Biochemist: This site on 3-dehydroquinate dehydratase from Buchnera aphidicola sets a strand's polar backbone beside helices bearing both greasy and charged side chains. How does a 72-residue minibinder satisfy them all?

The target is: MKNNINILLINGPNLNLLGTRETEIYGDITLPDLLKNLEKRAKKLNMSLKHIQSNAEHVLIDKIHSSRKNINYIIINPAAFTHTSIAIRDALIAVEIPFIEIHISNIYSREDFRSHSWLSDISQGVICGLGLDGYHWALETISNRLIHLK

The starting binder is: EYRAEVEYDPRSDRYAIFIFAPDGRQLAELIFNAEFLPAGDLSQSWEVDGRRLRLTIIPTEDGITATVRRLN

Predicted starting complex, target first:
Amino acid sequence: MKNNINILLINGPNLNLLGTRETEIYGDITLPDLLKNLEKRAKKLNMSLKHIQSNAEHVLIDKIHSSRKNINYIIINPAAFTHTSIAIRDALIAVEIPFIEIHISNIYSREDFRSHSWLSDISQGVICGLGLDGYHWALETISNRLIHLK
Amino acid sequence: EYRAEVEYDPRSDRYAIFIFAPDGRQLAELIFNAEFLPAGDLSQSWEVDGRRLRLTIIPTEDGITATVRRLN
């Protein structure tokens, strides 16, 4: 069953290990568990959630390209590609799908190791430091913006 | 104690919401294009430092306000 609003959630490198490593930072909920919860919430909000995780840059780029006709919004946690991938940036520009960038930790610390994003200036928004609930925030924000505008 | 600050940058036309711990550490940051601000009230919770917090964003005539409070 398809909804009027189709969301693609993109998770970059190493996020397949969520819930199994660095649990003091990222928690112990696995990516499959997170996705299941997000799918349930999306359905309640009358939205469809598709998702992909890959460590391979070209896999994510090809998915972004193929989304042009049927995806209304993207939620992306680019992980390390945040700091390195002009290619993902250019793919997002080319398809003109609005997106929200998320990070589990706060990347805007003054230490600046993770302060630069190739995506943030072209995004509709950035959510940092809310842990796994940042994914839920992104989904709720999209729903709130689209539904209440009617 | 826990607090949220909202800033508007006219150069980028973006709102930033900063969330601070009582000791002054910045815990989180949310940035939104003005055209993408929530249209209605939005509340969500998350866990930090062993505490459950709730952020509420309320649209206003001039942009948004934000509050954060500790839950149980």

Structural biologist: Its third strand pairs with target Q124, V126 and C128, while the following loop and strands cover the helical surface. All structures and outcomes here come from computation, with no experimental measurement behind them.

Biochemist: What does Q44L do in the binder's fourth strand?

Structural biologist: That mutant ranks lower. Leucine touches target W137 and E140 as glutamine does, but binder L37 and G40 lose backbone hydrogen bonds to target R145 and N144, so the cost may lie in the loop.

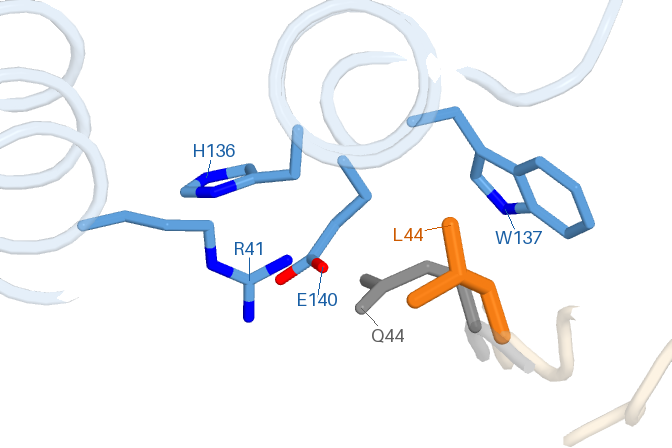
Q44L with target R41, H136, W137 and E140, showing the old side chain in gray, the new in orange and target residues in blue. These views use one predicted model apiece and draw its polar contacts as dashes; some don't hold up in repeat predictions, and the text doesn't count them.

Biochemist: And D41Q, in that loop?

Structural biologist: It is predicted to be neutral. The backbone hydrogen bond to target N144 fades to a marginal contact, suggesting it is dispensable. The mutation is not kept.

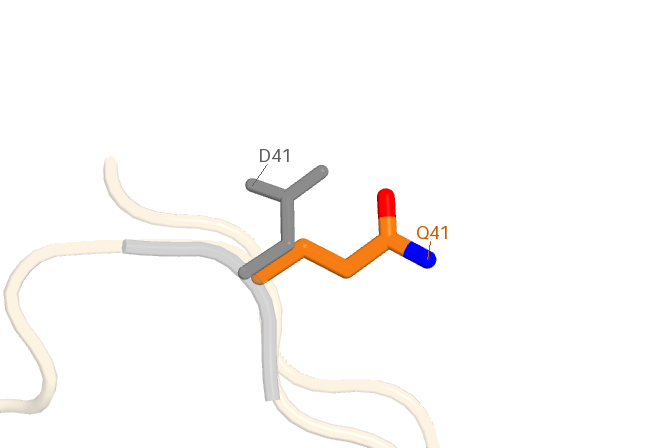
D41Q, with no target residue near enough to be drawn.

Biochemist: What about L37K, also in the loop?

Structural biologist: Predicted binding is far weaker. Leucine's backbone bonds to target R145, whereas lysine finds no lasting partner, and binder N33 loses bonds to the backbone of target S123 and Q124. Leucine may help shape the loop.

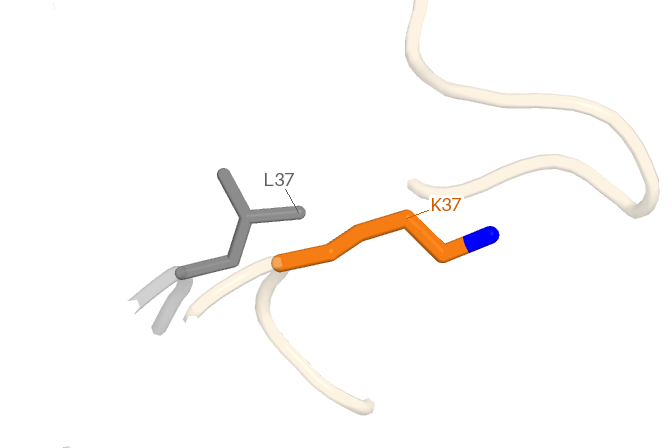
L37K, with no target residue within drawing distance.

Biochemist: How does A28M fare, in the third strand?

Structural biologist: It ranks far lower. Alanine nestles against target G129 and L130, and with methionine the binder cannot be placed reliably. Lack of room is plausible, though only an inference.

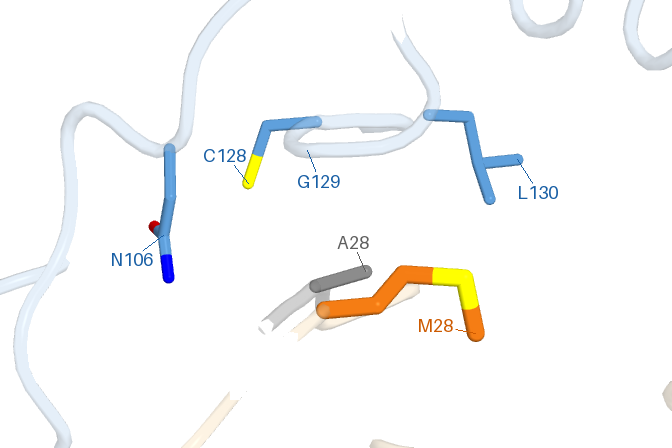
A28M with target N106, C128, G129 and L130.

Biochemist: Suppose the mutant is R14Y+E29P+A39T?

Structural biologist: That is computed to be highly unfavorable, leaving no trustworthy binding geometry. Originally, R14 in the second strand hydrogen-bonds to target S120 and S123, E29 pairs with target C128, and loop residue A39 meets target N144 and H148. Proline lacks the amide hydrogen used in strand pairing, making it a suspect, but no mutation is isolated.

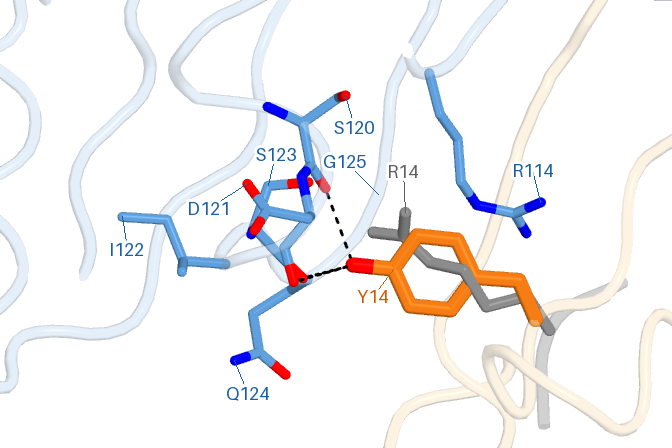
R14Y with target R114 and S120 through G125.

Biochemist: What happens with Q44R?

Structural biologist: Predicted affinity is higher, and this replaces the starting binder as the working design. Arginine keeps the contact with target W137, exchanges target E140 for H136, and forms a salt bridge with target D133. Its length and charge appear to suit that acidic neighbor.

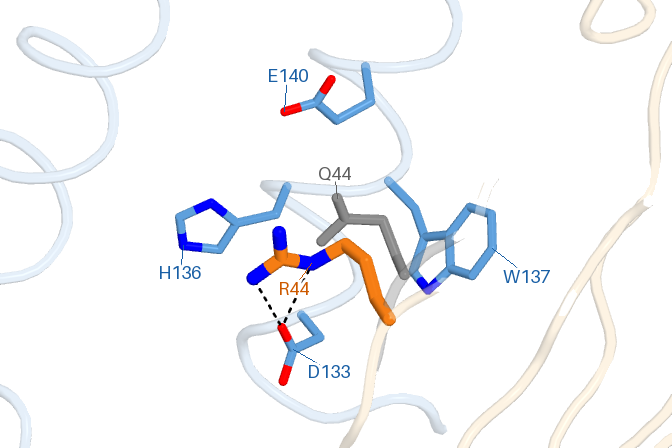
Q44R with target D133, H136, W137 and E140.

Biochemist: And adding E29M+L30V+S45H, across the third and fourth strands?

Structural biologist: The combination is predicted to be strongly deleterious. Position 29 still pairs with target C128, position 30 still meets target I127 and L130, and position 45 only grazes target D133 either way. Binder R14 and N33 lose bonds to target S123's backbone while new bonds form elsewhere. The binder may shift, but the local contacts identify no culprit.

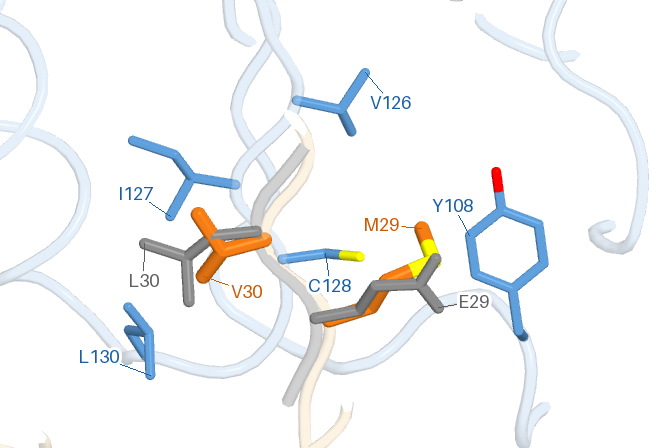
E29M and L30V with target Y108, V126, I127, C128 and L130.

Biochemist: What if R44G removes the side chain?

Structural biologist: The ranking hardly moves, and arginine stays. Glycine gives up the salt bridge and merely brushes target W137, while binder D41 gains a backbone bond to target N144. That might compensate; either way, the salt bridge looks unnecessary.

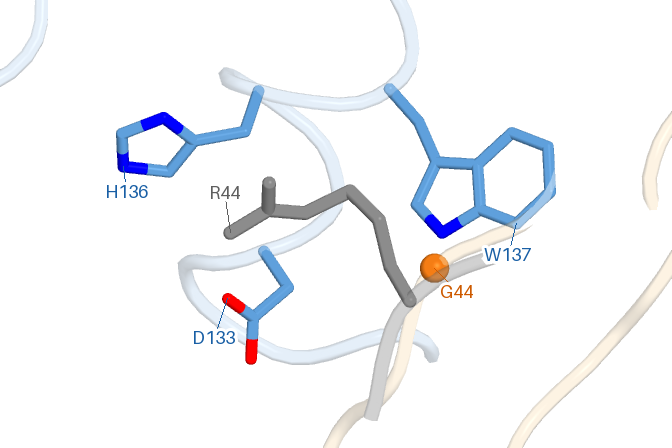
R44G with target D133, H136 and W137.

Biochemist: How about I31Y+F32Y+R44N?

Structural biologist: Predicted binding is stronger, so all three enter the working design. In the third strand, Y31 preserves backbone pairing with target V126. F32 lies against target I127 and T141, whereas Y32 hydrogen-bonds to target W137 and T141. N44 retains only the contact with target W137. The hydroxyl at 32 could explain the gain, but this mutant alone cannot assign credit.

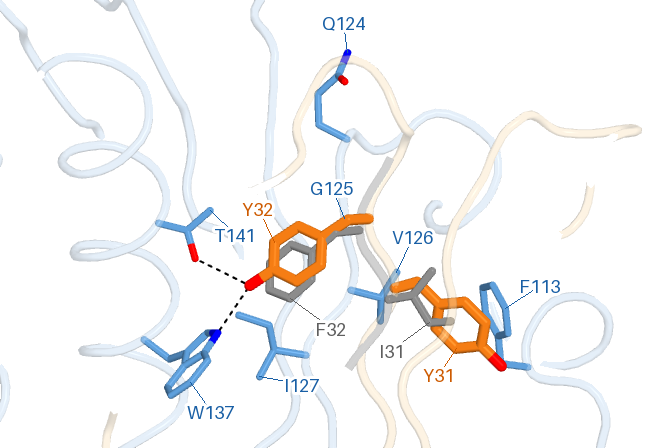
I31Y and F32Y with target F113, Q124 through I127, W137 and T141.

Biochemist: Then what does Y32F do alone?

Structural biologist: It lowers predicted affinity, so tyrosine stays. The ring still touches target T141, but the hydrogen bonds to target W137 and T141 vanish, as do bonds from binder N33 and E35 to target Q124. This isolates the hydroxyl, which probably satisfies polar groups within an otherwise greasy patch.

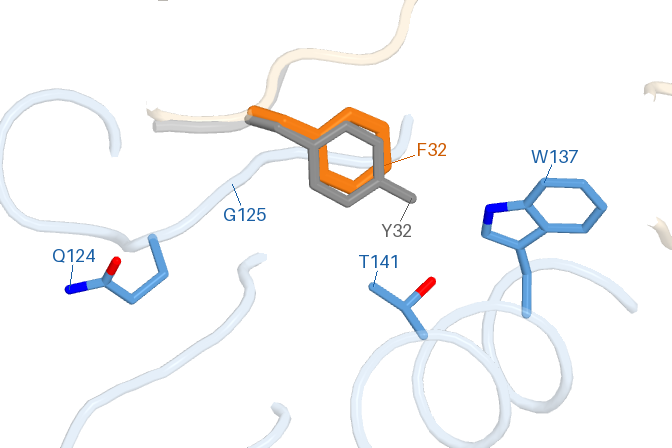
Y32F with target Q124, G125, W137 and T141.

Biochemist: And L55F, in the fifth strand?

Structural biologist: It ranks about level and is not adopted. Phenylalanine keeps leucine's contact with target W137 and reaches target L130, but binder F36 trades target Y73 and I100 for P98. Gains and losses may cancel.

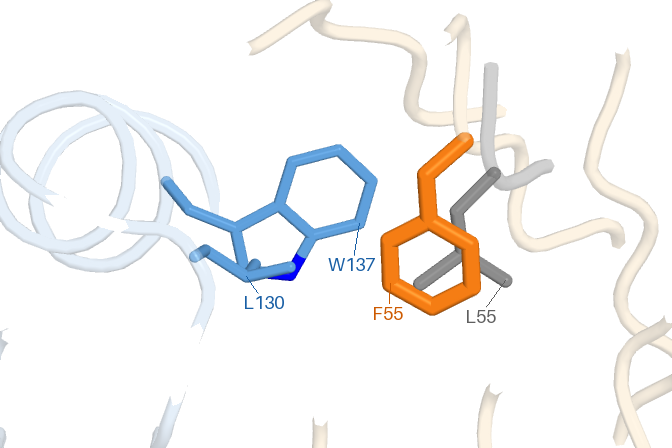
L55F with target L130 and W137.

Biochemist: What comes of Y31I+G40A+E47D?

Structural biologist: Predicted affinity is essentially unchanged, and the working design stands. Isoleucine maintains pairing with target V126 and adds contact with target Y108. In the loop, alanine keeps glycine's backbone bond to target N144 and reaches target H148. Position 47, previously without a steady partner, just skims target D133.

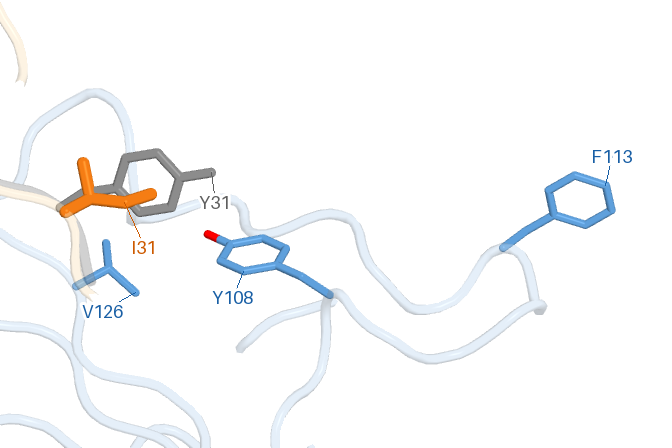
Y31I with target Y108, F113 and V126.

Biochemist: What about N44W?

Structural biologist: This mutation is computed to be favorable and is carried forward. Where asparagine touches only target W137, tryptophan spreads over target D133, H136, W137 and E140 and hydrogen-bonds to that aspartate. The indole plausibly suits this helix by combining a broad surface with a hydrogen-bond donor.

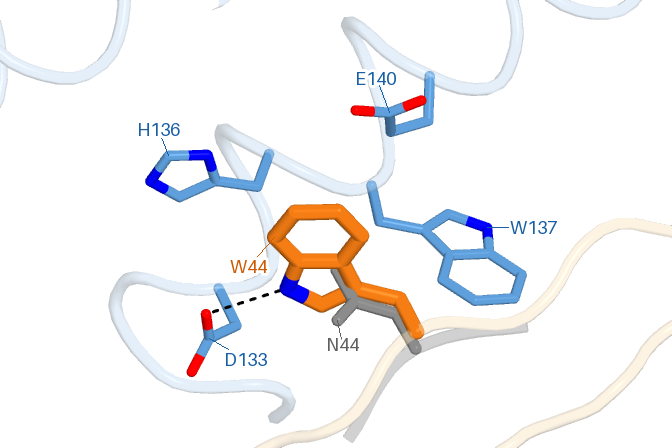
N44W with target D133, H136, W137 and E140.

Biochemist: And L30V by itself?

Structural biologist: It is predicted to be neutral, and leucine remains. Valine holds on to target I127 but loses target L130 and W137, while binder L42 gains contact with target N144. Valine alone therefore seems unlikely to explain the E29M+L30V+S45H result, although the background differs.

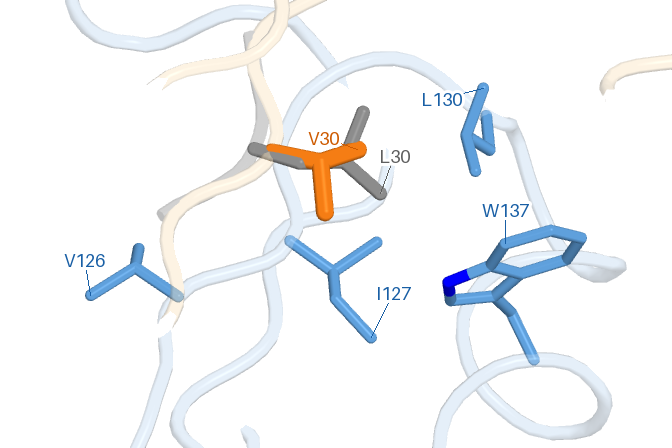
L30V with target V126, I127, L130 and W137.

Biochemist: Which design ranks highest overall?

Structural biologist: The one carrying I31Y+F32Y+Q44W, which ranks far above the start: EYRAEVEYDPRSDRYAIFIFAPDGRQLAELYYNAEFLPAGDLSWSWEVDGRRLRLTIIPTEDGITATVRRLN

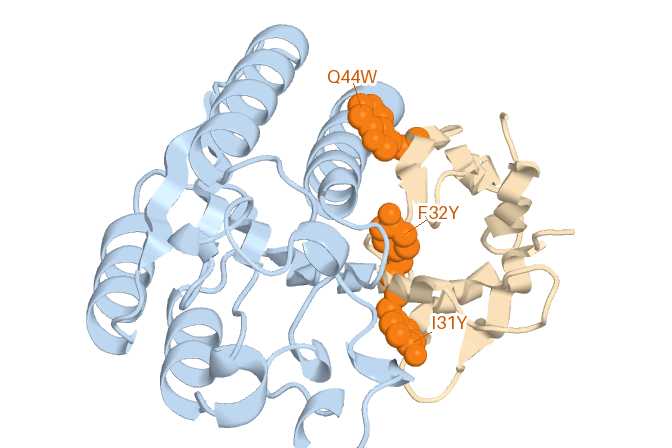
The final complex, with the target pale blue, the binder pale orange and side chains that differ from the start as orange spheres.

Biochemist: So what does this target want from a binder?

Structural biologist: The predictions favor backbone pairing from binder positions 29, 31 and 33 to target C128, V126 and Q124, with a small side chain at 28. The clearest preferences are for aromatics that also hydrogen-bond: tyrosine at 32, toward target W137 and T141, and tryptophan at 44, toward target D133. Binder L42, L55 and I57 surround target W137 with nonpolar surface, F36 meets target Y73 and I100, and R14 bonds to target S120 and S123, though their individual importance is unresolved. Positions 30, 41 and 55 tolerate the single substitutions tried. The predictions argue against methionine at 28, lysine at 37, leucine at 44 and, less certainly, proline in the pairing strand.